Scientist: The target is a carbohydrate-binding protein, or possibly one domain of it: MSHYRSNYALVEFGELLADREGALDVPWATFAGDESTEQTFEVPVDGAVDGYVTVQALDVDAYGHEILVNGDPLSGFDIPPASGWQSWMDVMTGATLHEGENTIQVRRDTDSRDAFVVGTVRVNWREPVA

The starting antibody Fv, numbered sequentially along each chain, is: VH: QVQLQESGPGLVAPSQSLSITCTVSGFSLTSYPVNWVRQPPGKGLEWLGMIFGNGYTQYNSALKSRLSISKDNSKSQVFLKMNSLHTDDTARYYCARMKSSTLDYWGQGTTLTVSS VL: DIVLTQSPASLSASVGETVTITCRASGNIKYLLAWYQQKQGKSPQLLVYYADKLADGVPSRFSGSGSGTQYSLKINSLQPEDFGSYYCQHLKVLPWTFGGGTKLEIK

Here is the predicted structure of the unmutated complex.
Amino acid sequence: MSHYRSNYALVEFGELLADREGALDVPWATFAGDESTEQTFEVPVDGAVDGYVTVQALDVDAYGHEILVNGDPLSGFDIPPASGWQSWMDVMTGATLHEGENTIQVRRDTDSRDAFVVGTVRVNWREPVA
Amino acid sequence: QVQLQESGPGLVAPSQSLSITCTVSGFSLTSYPVNWVRQPPGKGLEWLGMIFGNGYTQYNSALKSRLSISKDNSKSQVFLKMNSLHTDDTARYYCARMKSSTLDYWGQGTTLTVSS
Amino acid sequence: DIVLTQSPASLSASVGETVTITCRASGNIKYLLAWYQQKQGKSPQLLVYYADKLADGVPSRFSGSGSGTQYSLKINSLQPEDFGSYYCQHLKVLPWTFGGGTKLEIK
């Protein structure tokens, strides 16, 4: 018998990460500067494993951006440079999910001059059943 | 500390296949892309392709039909496979880690000679 | 494909001199350009990324500059350990390409 099930949370940012407001023509996005707002999501049970994120992003020019889960940076943004919207999956390495409220935040590589929008992020994990 | 090390067959006949292994330490293959670059004797550098932390690959379009990159995350190994070898494929082959849109750590390289 | 044209292809200079190596791109690469040093028989080593940021451990006598299609690497007060080959590389669009290299020889 399986003792684990898949679960997920959706986090909506809709935030422009850039060194200045208006760096992209995205009036529908909220300007956030170098760091997004810190968003929260719920993990309903203890013992979550096999975490990963799927990130919706617009107009990424450079690698090196970070995703922080519970304050711990994973890898940088490994999303290939591309014009337009894309969706990219990254494994949750270096961070631990815990029961209750968890946090997620996106940070721009400030050495870069990149400007991009982070849209919806999906956090996935497996959790115990019982 | 970050290290990459390539190993390969050294000498291969034309029309045969190449397999080179890059063994990494000091970082997780799930967190950083790894690139392959080659350098023919006395010449410059040519980017061959890369594999992302999630396993997706990108290739130099000039070589795409002959090239395959894969990895085994649990063994910390990245593999370069190239089919239908020509003498023009004679080069030193490097693997390199990517961070901040650049190749920040390189292996020492392994030499491939394609000769009949 | 974006072609990077380095100049000069080779140069000789004395210890203590200042040299500049240039890299011209066939299309706008914004700032997504890196410089590498390759000493004889060794692998390349990163010097500069994002056109003007020094990699960790690189002496401050190295500096990068440029934007758009024109980029330069400057080496102030050359030291004996600076001779070797220098390559630029862009990471704007695939395929990523390198310049043809500049061989720096010390007199």
């Amino acid at each position: 018998m399986s003792h684990y099930r898949s679960n997920y949370a959706l986090v909506e940012f809709g935030e422009l990460l850039a060194d200045r407001e208006g760096a992209l023509d995205v009036p529908w996005a909220t300007f956030a500067g170098d760091e997004s707002t810190e968003q929260t999501f719920e993990v309903p049970v203890d013992g979550a494993v096999d975490g990963y994120v799927t990130v919706q992003a617009l107009d990424v020019d450079a690698y090196g951006h970070e995703i922080l889960v519970n304050g711990d940076p994973l890898s940088g943004f490994d999303i290939p440079p591309a014009s337009g919207w894309q969706s990219w999956m990254d494994v949750m390495t270096g961070a631990t999910l815990h029961e209750g409220e968890n946090t997620i935040q996106v940070r721009r590589d400030t050495d870069s001059r990149d400007a991009f929008v982070v849209g919806t992020v999906r956090v996935n994990w497996r959790e115990p059943v019982a | 500390q970050v290290q990459l090390q390539e190993s390969g067959p050294g000498l291969v006949a034309p029309s045969q296949s190449l397999s080179i292994t890059c063994t990494v330490s000091g970082f997780s293959l799930t967190s950083y892309p790894v690139n392959w670059v080659r350098q023919p004797p006395g010449k410059g550098l040519e980017w061959l392709g890369m594999i992302f932390g999630n396993g997706y690959t990108q290739y130099n379009s000039a070589l795409k039909s002959r090239l395959s990159i894969s990895k085994d995350n649990s063994k910390s190994q990245v593999f370069l496979k190239m089919n239908s070898l020509h003498t023009d494929d004679t080069a030193r082959y490097y693997c390199a880690r990517m961070k901040s849109s650049t190749l920040d750590y390189w292996g020492q390289g392994t030499t491939l000679t394609v000769s009949s | 494909d974006i072609v990077l044209t380095q100049s000069p292809a080779s140069l000789s200079a004395s210890v203590g001199e200042t040299v500049t190596i240039t890299c011209r791109a066939s299309g706008n690469i914004k700032y997504l350009l890196a410089w590498y040093q390759q000493k004889q028989g060794k692998s390349p080593q990163l010097l500069v990324y994002y056109a003007d940021k020094l990699a960790d451990g690189v002496p401050s006598r190295f500096s990068g500059s440029g934007s758009g299609t024109q980029y330069s690497l400057k080496i102030n007060s050359l030291q004996p350990e600076d001779f070797g080959s220098y390559y630029c590389q862009h990471l704007k669009v695939l395929p990523w390409t390198f310049g043809g290299g500049t061989k720096l020889e010390i007199k």

Colleague: Every structure and every effect on binding described here comes from computation rather than measurement.

Scientist: The first round pairs H:M98L with H:S101A, where H: marks the heavy chain and L: the light. What happens?

Colleague: The pair is predicted to be damaging, so the starting design remains the current lead. In CDR-H3, H:Met98 and H:Ser101 lie against target Tyr63, and the serine hydrogen-bonds to its backbone. Alanine lacks the hydroxyl for that bond, but the variant cannot be placed reliably, and neither substitution can be blamed alone.

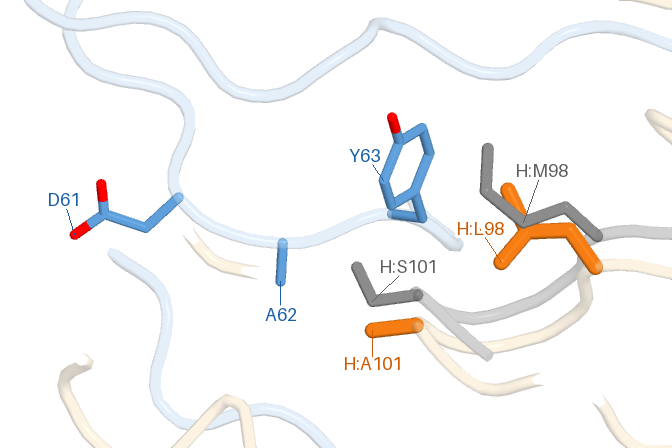
H:M98L and H:S101A near target Asp61, Ala62 and Tyr63, with old side chains gray, new ones orange and target residues blue. Dashes in these pictures mark polar contacts in a single prediction; some don't hold up in repeat predictions, and the text doesn't count them.

Scientist: What about H:N54R with L:Y31H?

Colleague: They are predicted to destabilize the complex and are dropped. H:Asn54 in CDR-H2 contacts target Trp88 and bonds to the Met89 backbone. L:Tyr31 in CDR-L1 rests on target Ser112 and Arg113, bonding to the backbone of Arg113 and Asp114. A longer arginine or smaller histidine could upset these fits, though the variant's binding geometry is uncertain.

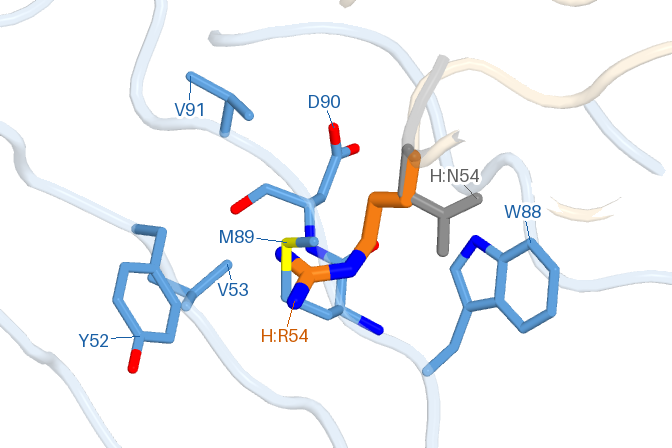
H:N54R, overlaid on the earlier pose, near target Trp88, Met89 and Asp90.

Scientist: And H:P33I, in CDR-H1?

Colleague: It is predicted to be advantageous and gives a new lead. Proline has no consistent contact with the target, whereas isoleucine reaches target Tyr63. Its branched hydrocarbon side chain probably helps bury the aromatic ring.

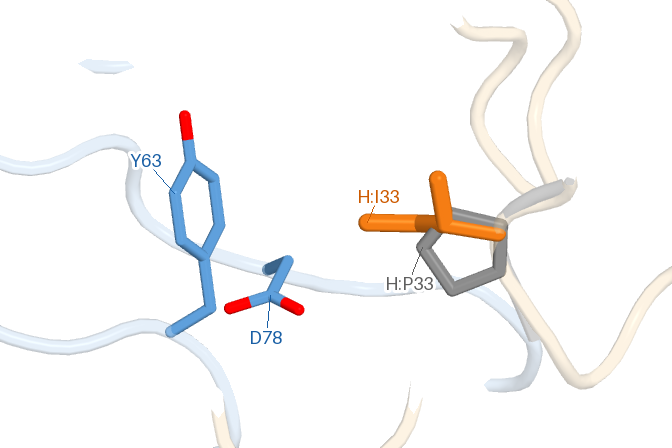
H:P33I near target Tyr63 and Asp78, with the old binder overlaid on the new pose.

Scientist: How does L:Y31W fare?

Colleague: This substitution is predicted to stabilize the complex, and it is kept. Tryptophan gives up tyrosine's backbone hydrogen bonds but spreads across target Ala62, Ser112, Arg113 and Asp114, so broader coverage seems to outweigh the loss. Elsewhere, H:Ser31 gains a hydrogen bond to target Ser75, and L:Lys53 loses contact with target Asp111.

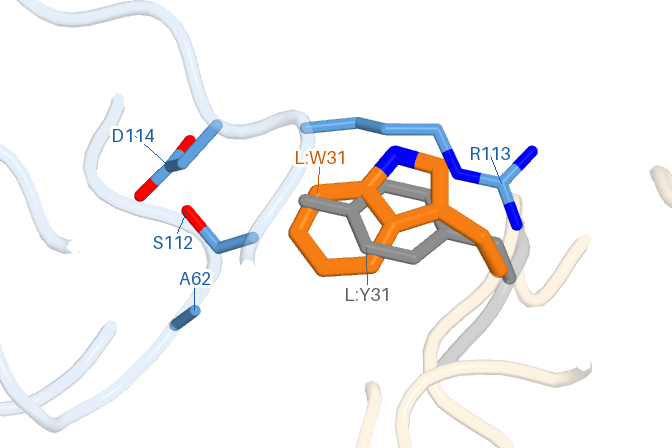
L:Y31W beside target Ala62, Ser112, Arg113 and Asp114.

Scientist: What does H:S31D do?

Colleague: It is predicted to be advantageous and joins the current lead. Both serine and aspartate at this CDR-H1 position hydrogen-bond to target Ser75. A carboxylate may be the stronger acceptor, but the contacts alone do not explain the gain.

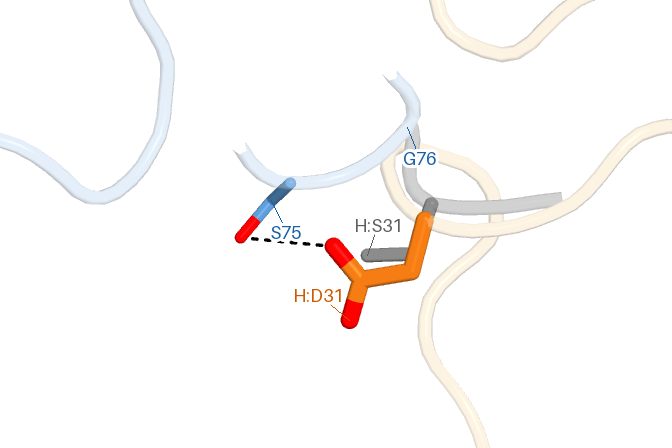
H:S31D beside target Ser75 and Gly76.

Scientist: And H:Q58Y, in CDR-H2?

Colleague: That is predicted to be damaging, so glutamine stays. It only grazes target Tyr63, and tyrosine merely brushes target Pro80 and Trp88. The ring adds bulk without a close fit, although such faint contacts leave the cause unclear.

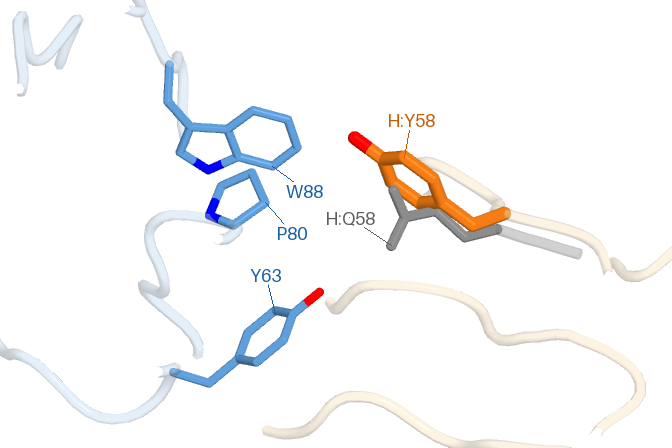
H:Q58Y near target Tyr63, Pro80 and Trp88.

Scientist: What about H:F52Y, in the same loop?

Colleague: It is predicted to be tolerated, with no clear change, and the current lead keeps phenylalanine. Either ring sits against target Tyr63, Pro80 and Trp88. The added hydroxyl hydrogen-bonds to Tyr63, perhaps just repaying the cost of removing it from water.

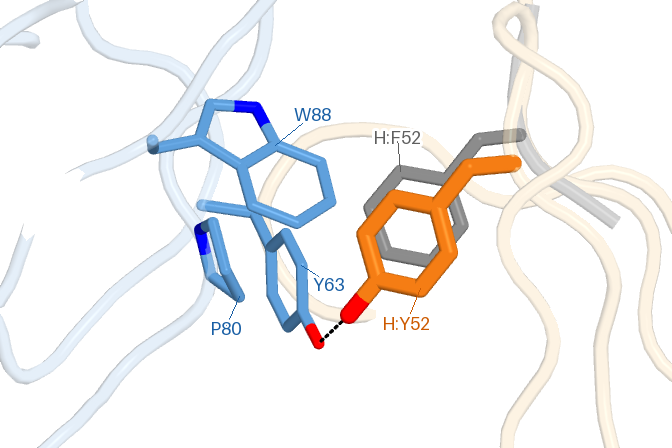
H:F52Y among target Tyr63, Pro80 and Trp88.

Scientist: What comes of H:D31I together with L:Y50K?

Colleague: They are predicted to be severely damaging, and neither is kept. L:Tyr50 in CDR-L2 lies against target Ala62, Asp111 and Ser112 and hydrogen-bonds with Tyr63, Asp109 and Arg113. Flexible lysine is unlikely to replace that ring, and isoleucine cannot reproduce the bond from H:Asp31 to target Ser75. With no dependable model of this complex, either loss could matter.

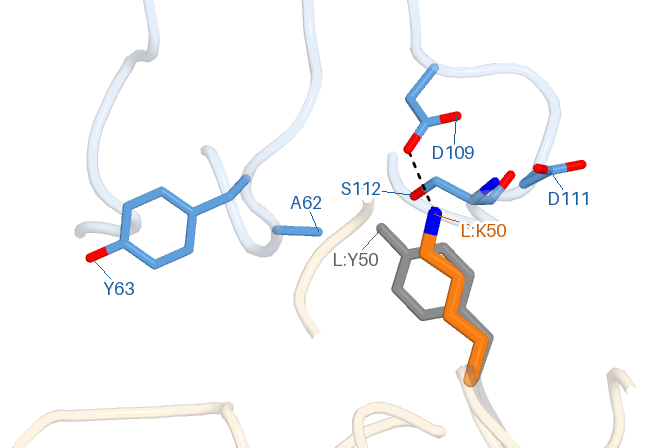
L:Y50K near target Ala62, Tyr63, Asp109, Asp111 and Ser112.

Scientist: And L:W31Y with L:L32F?

Colleague: This CDR-L1 pair is predicted to destabilize the complex and is set aside. Tyrosine recovers its backbone bonds to target Arg113 and Asp114 but covers less than tryptophan, consistent with the earlier round. Phenylalanine touches target Asp61 and Ala62, as leucine does. Its bulk may disturb neighbours, since L:Lys30 no longer lies against target Asp61, and L:Tyr50 loses its contact with target Ala62 and its bond to the Tyr63 backbone.

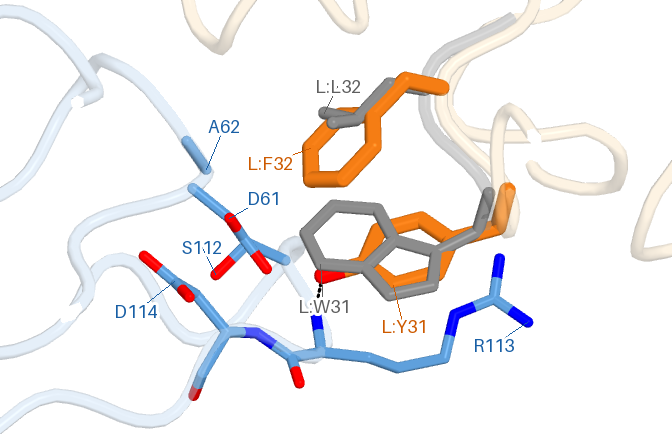
L:W31Y and L:L32F near target Asp61, Ala62, Ser112, Arg113 and Asp114.

Scientist: How about H:F52Y with L:L91S?

Colleague: Together they are predicted to be advantageous, and both carry forward. H:Tyr52 again bonds to target Tyr63. In CDR-L3, L:Leu91 has no lasting target contact, while serine just reaches target Asp61. Neighbouring L:Lys92 gains a salt bridge to that aspartate, though H:Ser100 loses its bond to target Asp109. Because H:F52Y alone is neutral, the gain appears to need L:L91S, whose smaller side chain may let the loop settle.

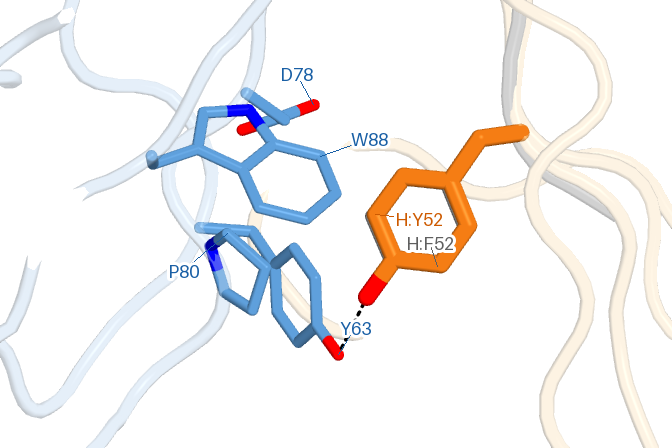
H:F52Y with target Tyr63, Asp78, Pro80 and Trp88.

Scientist: What does H:Y32F change?

Colleague: It is predicted to be tolerated but essentially neutral, and is not adopted. Neither ring at this CDR-H1 position consistently meets the target. The salt bridge from L:Lys92 to target Asp61 disappears, which cautions against giving that bridge too much credit.

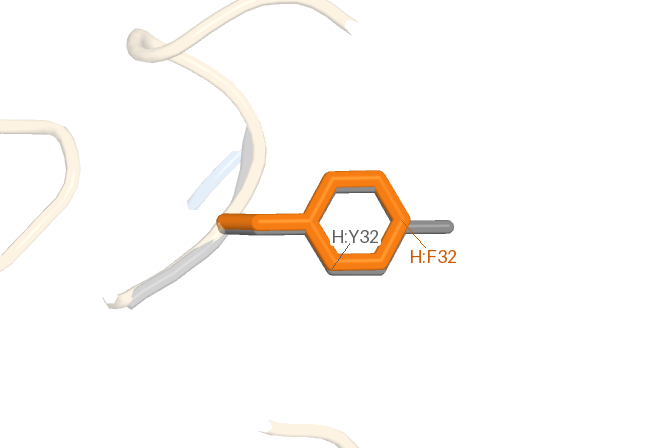
H:Y32F, with no target residue close enough to draw.

Scientist: And H:S101H?

Colleague: It is predicted to destabilize the complex greatly, so serine stays. Its small hydroxyl bonds to the backbone of target Tyr63, and a histidine ring probably cannot match that geometry. The variant has no trustworthy placement to confirm this.

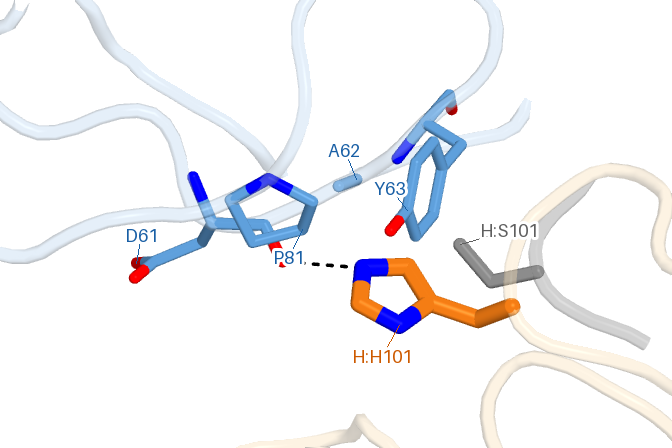
H:S101H near target Asp61, Ala62, Tyr63 and Pro81.

Scientist: What about H:S101A on its own?

Colleague: That too is predicted to be severely damaging and is discarded. Alanine touches target Tyr63 but loses the backbone bond. L:Tyr50 also parts from target Ala62, and the L:Lys92 salt bridge breaks. Since both larger and smaller replacements fare badly, a precisely placed hydroxyl seems to be what matters.

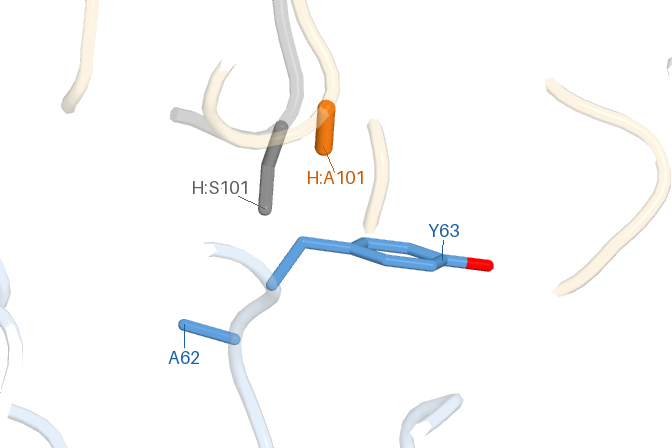
H:S101A beside target Ala62 and Tyr63.

Scientist: How do H:Y56N and H:S100A fare?

Colleague: They are predicted to destabilize the complex strongly, leaving the current lead unchanged. Asparagine still meets target Trp88, though it presumably offers less surface than tyrosine's ring. Alanine, like serine, only skims target Tyr63 and Asp109. Elsewhere, H:Ile33 loses contact with target Asp78, and hydrogen bonds vanish from H:Asn54 to target Asp90 and from L:Tyr50 to target Arg113. The substitutions' separate effects are unknown.

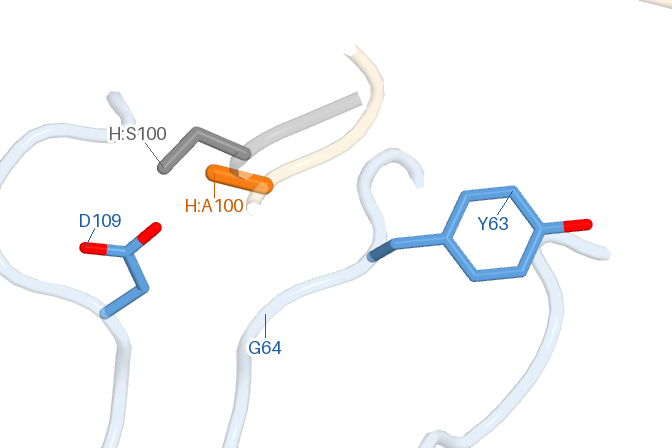
H:S100A near target Tyr63, Gly64 and Asp109.

Scientist: And H:G53S with H:M98L?

Colleague: This pair is predicted to stabilize the complex and enters the current lead. In CDR-H2, glycine makes no steady contact, whereas serine nestles against target Gly76 and bonds to its backbone. Leucine preserves methionine's contact with target Tyr63. The gain comes even though L:Leu32 leaves target Ala62 and L:Tyr50 loses its bonds to target Tyr63 and Asp109. The new serine bond is a plausible cause, but leucine may contribute.

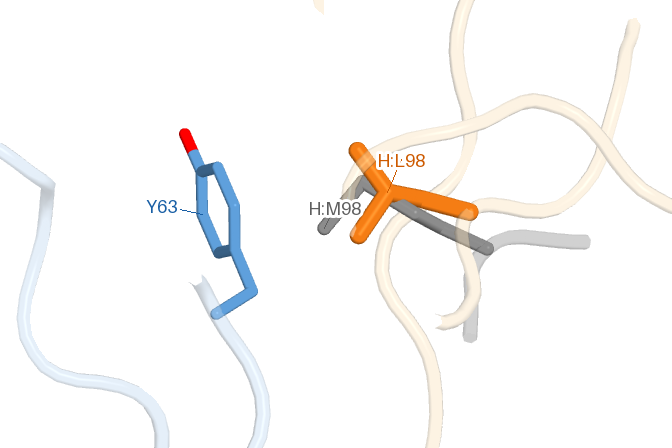
H:M98L beside target Tyr63.

Scientist: What happens with H:S53M and H:S100G?

Colleague: They are predicted to be damaging and are not kept. Methionine reaches target Gly76 and Asp78 but sacrifices serine's backbone bond. Glycine trades a glancing contact with target Asp111 for equally light ones with Tyr63 and Gly64, and may loosen CDR-H3. H:Ile33 also slips from target Asp78, and L:Tyr50 from target Ala62. Either substitution could be responsible.

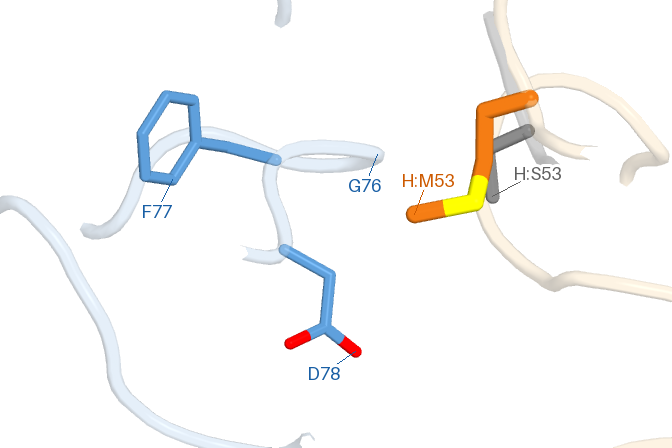
H:S53M near target Gly76, Phe77 and Asp78.

Scientist: And L:L32Q?

Colleague: It is predicted to destabilize the complex, so leucine remains. Glutamine replaces leucine's close fit against target Asp61 with a hydrogen bond to its backbone, and L:Lys30 stops resting on that aspartate. The bond apparently does not make up for the lost packing.

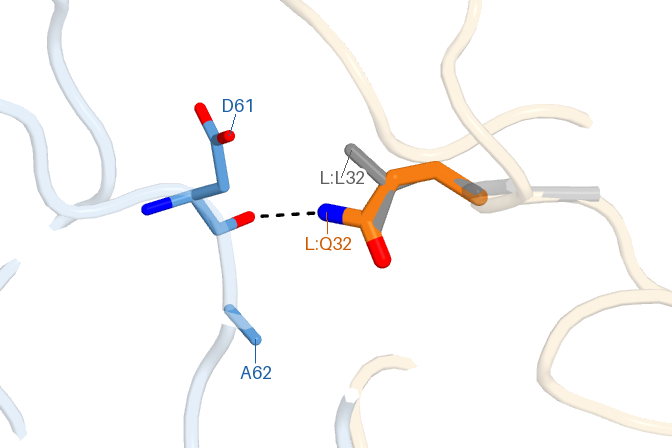
L:L32Q beside target Asp61 and Ala62.

Scientist: Which design is best overall?

Colleague: It carries H:S31D, H:P33I, H:F52Y, H:G53S, H:M98L, L:Y31W and L:L91S. Its interface is confidently modelled, and it is predicted to bind far better than the start: VH: QVQLQESGPGLVAPSQSLSITCTVSGFSLTDYIVNWVRQPPGKGLEWLGMIYSNGYTQYNSALKSRLSISKDNSKSQVFLKMNSLHTDDTARYYCARLKSSTLDYWGQGTTLTVSS VL: DIVLTQSPASLSASVGETVTITCRASGNIKWLLAWYQQKQGKSPQLLVYYADKLADGVPSRFSGSGSGTQYSLKINSLQPEDFGSYYCQHSKVLPWTFGGGTKLEIK

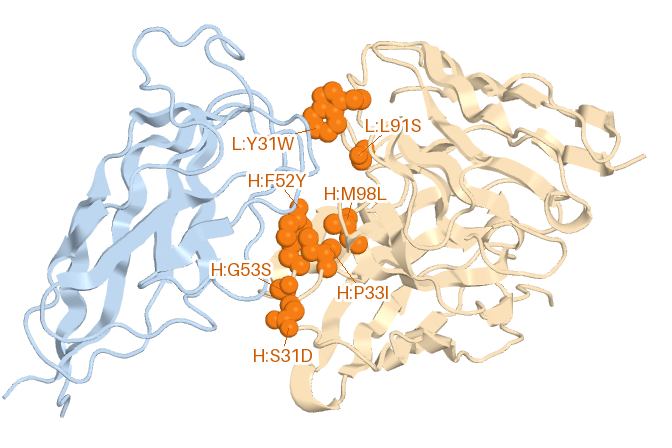
The whole final complex, with the target pale blue, the binder pale orange and side chains that differ from the start as orange spheres.

Scientist: So what does this target want from a binder?

Colleague: The predictions favor surrounding target Tyr63 with aliphatic and aromatic side chains, here H:Ile33, H:Leu98, H:Tyr52 and L:Trp96. They favor small hydroxyls for reaching target backbone, with H:Ser101 at Tyr63 and, less certainly, H:Ser53 at Gly76. Broad rings suit the flanking surfaces: H:Tyr52 and H:Tyr56 on target Trp88, and L:Trp31 and L:Tyr50 across target Ala62 and the loop around Ser112.

Polar partners complete the modelled interface. L:Lys30 and L:Lys92 pair with target Asp61, L:Asp52 with target Arg113, L:Tyr49 with target Asp111, and H:Asn54 with target Asp90. H:Asp31 and L:Ser91 are also favored, though neither is a main contact in the final model.

Above all, the predictions argue against replacing H:Ser101. They also disfavor tyrosine in place of H:Gln58 and glutamine in place of L:Leu32. Removing the ring of H:Tyr56 or L:Tyr50 looks risky, although that evidence comes only from paired substitutions. An added hydrogen bond is not reliably a predicted gain, especially when it costs close packing.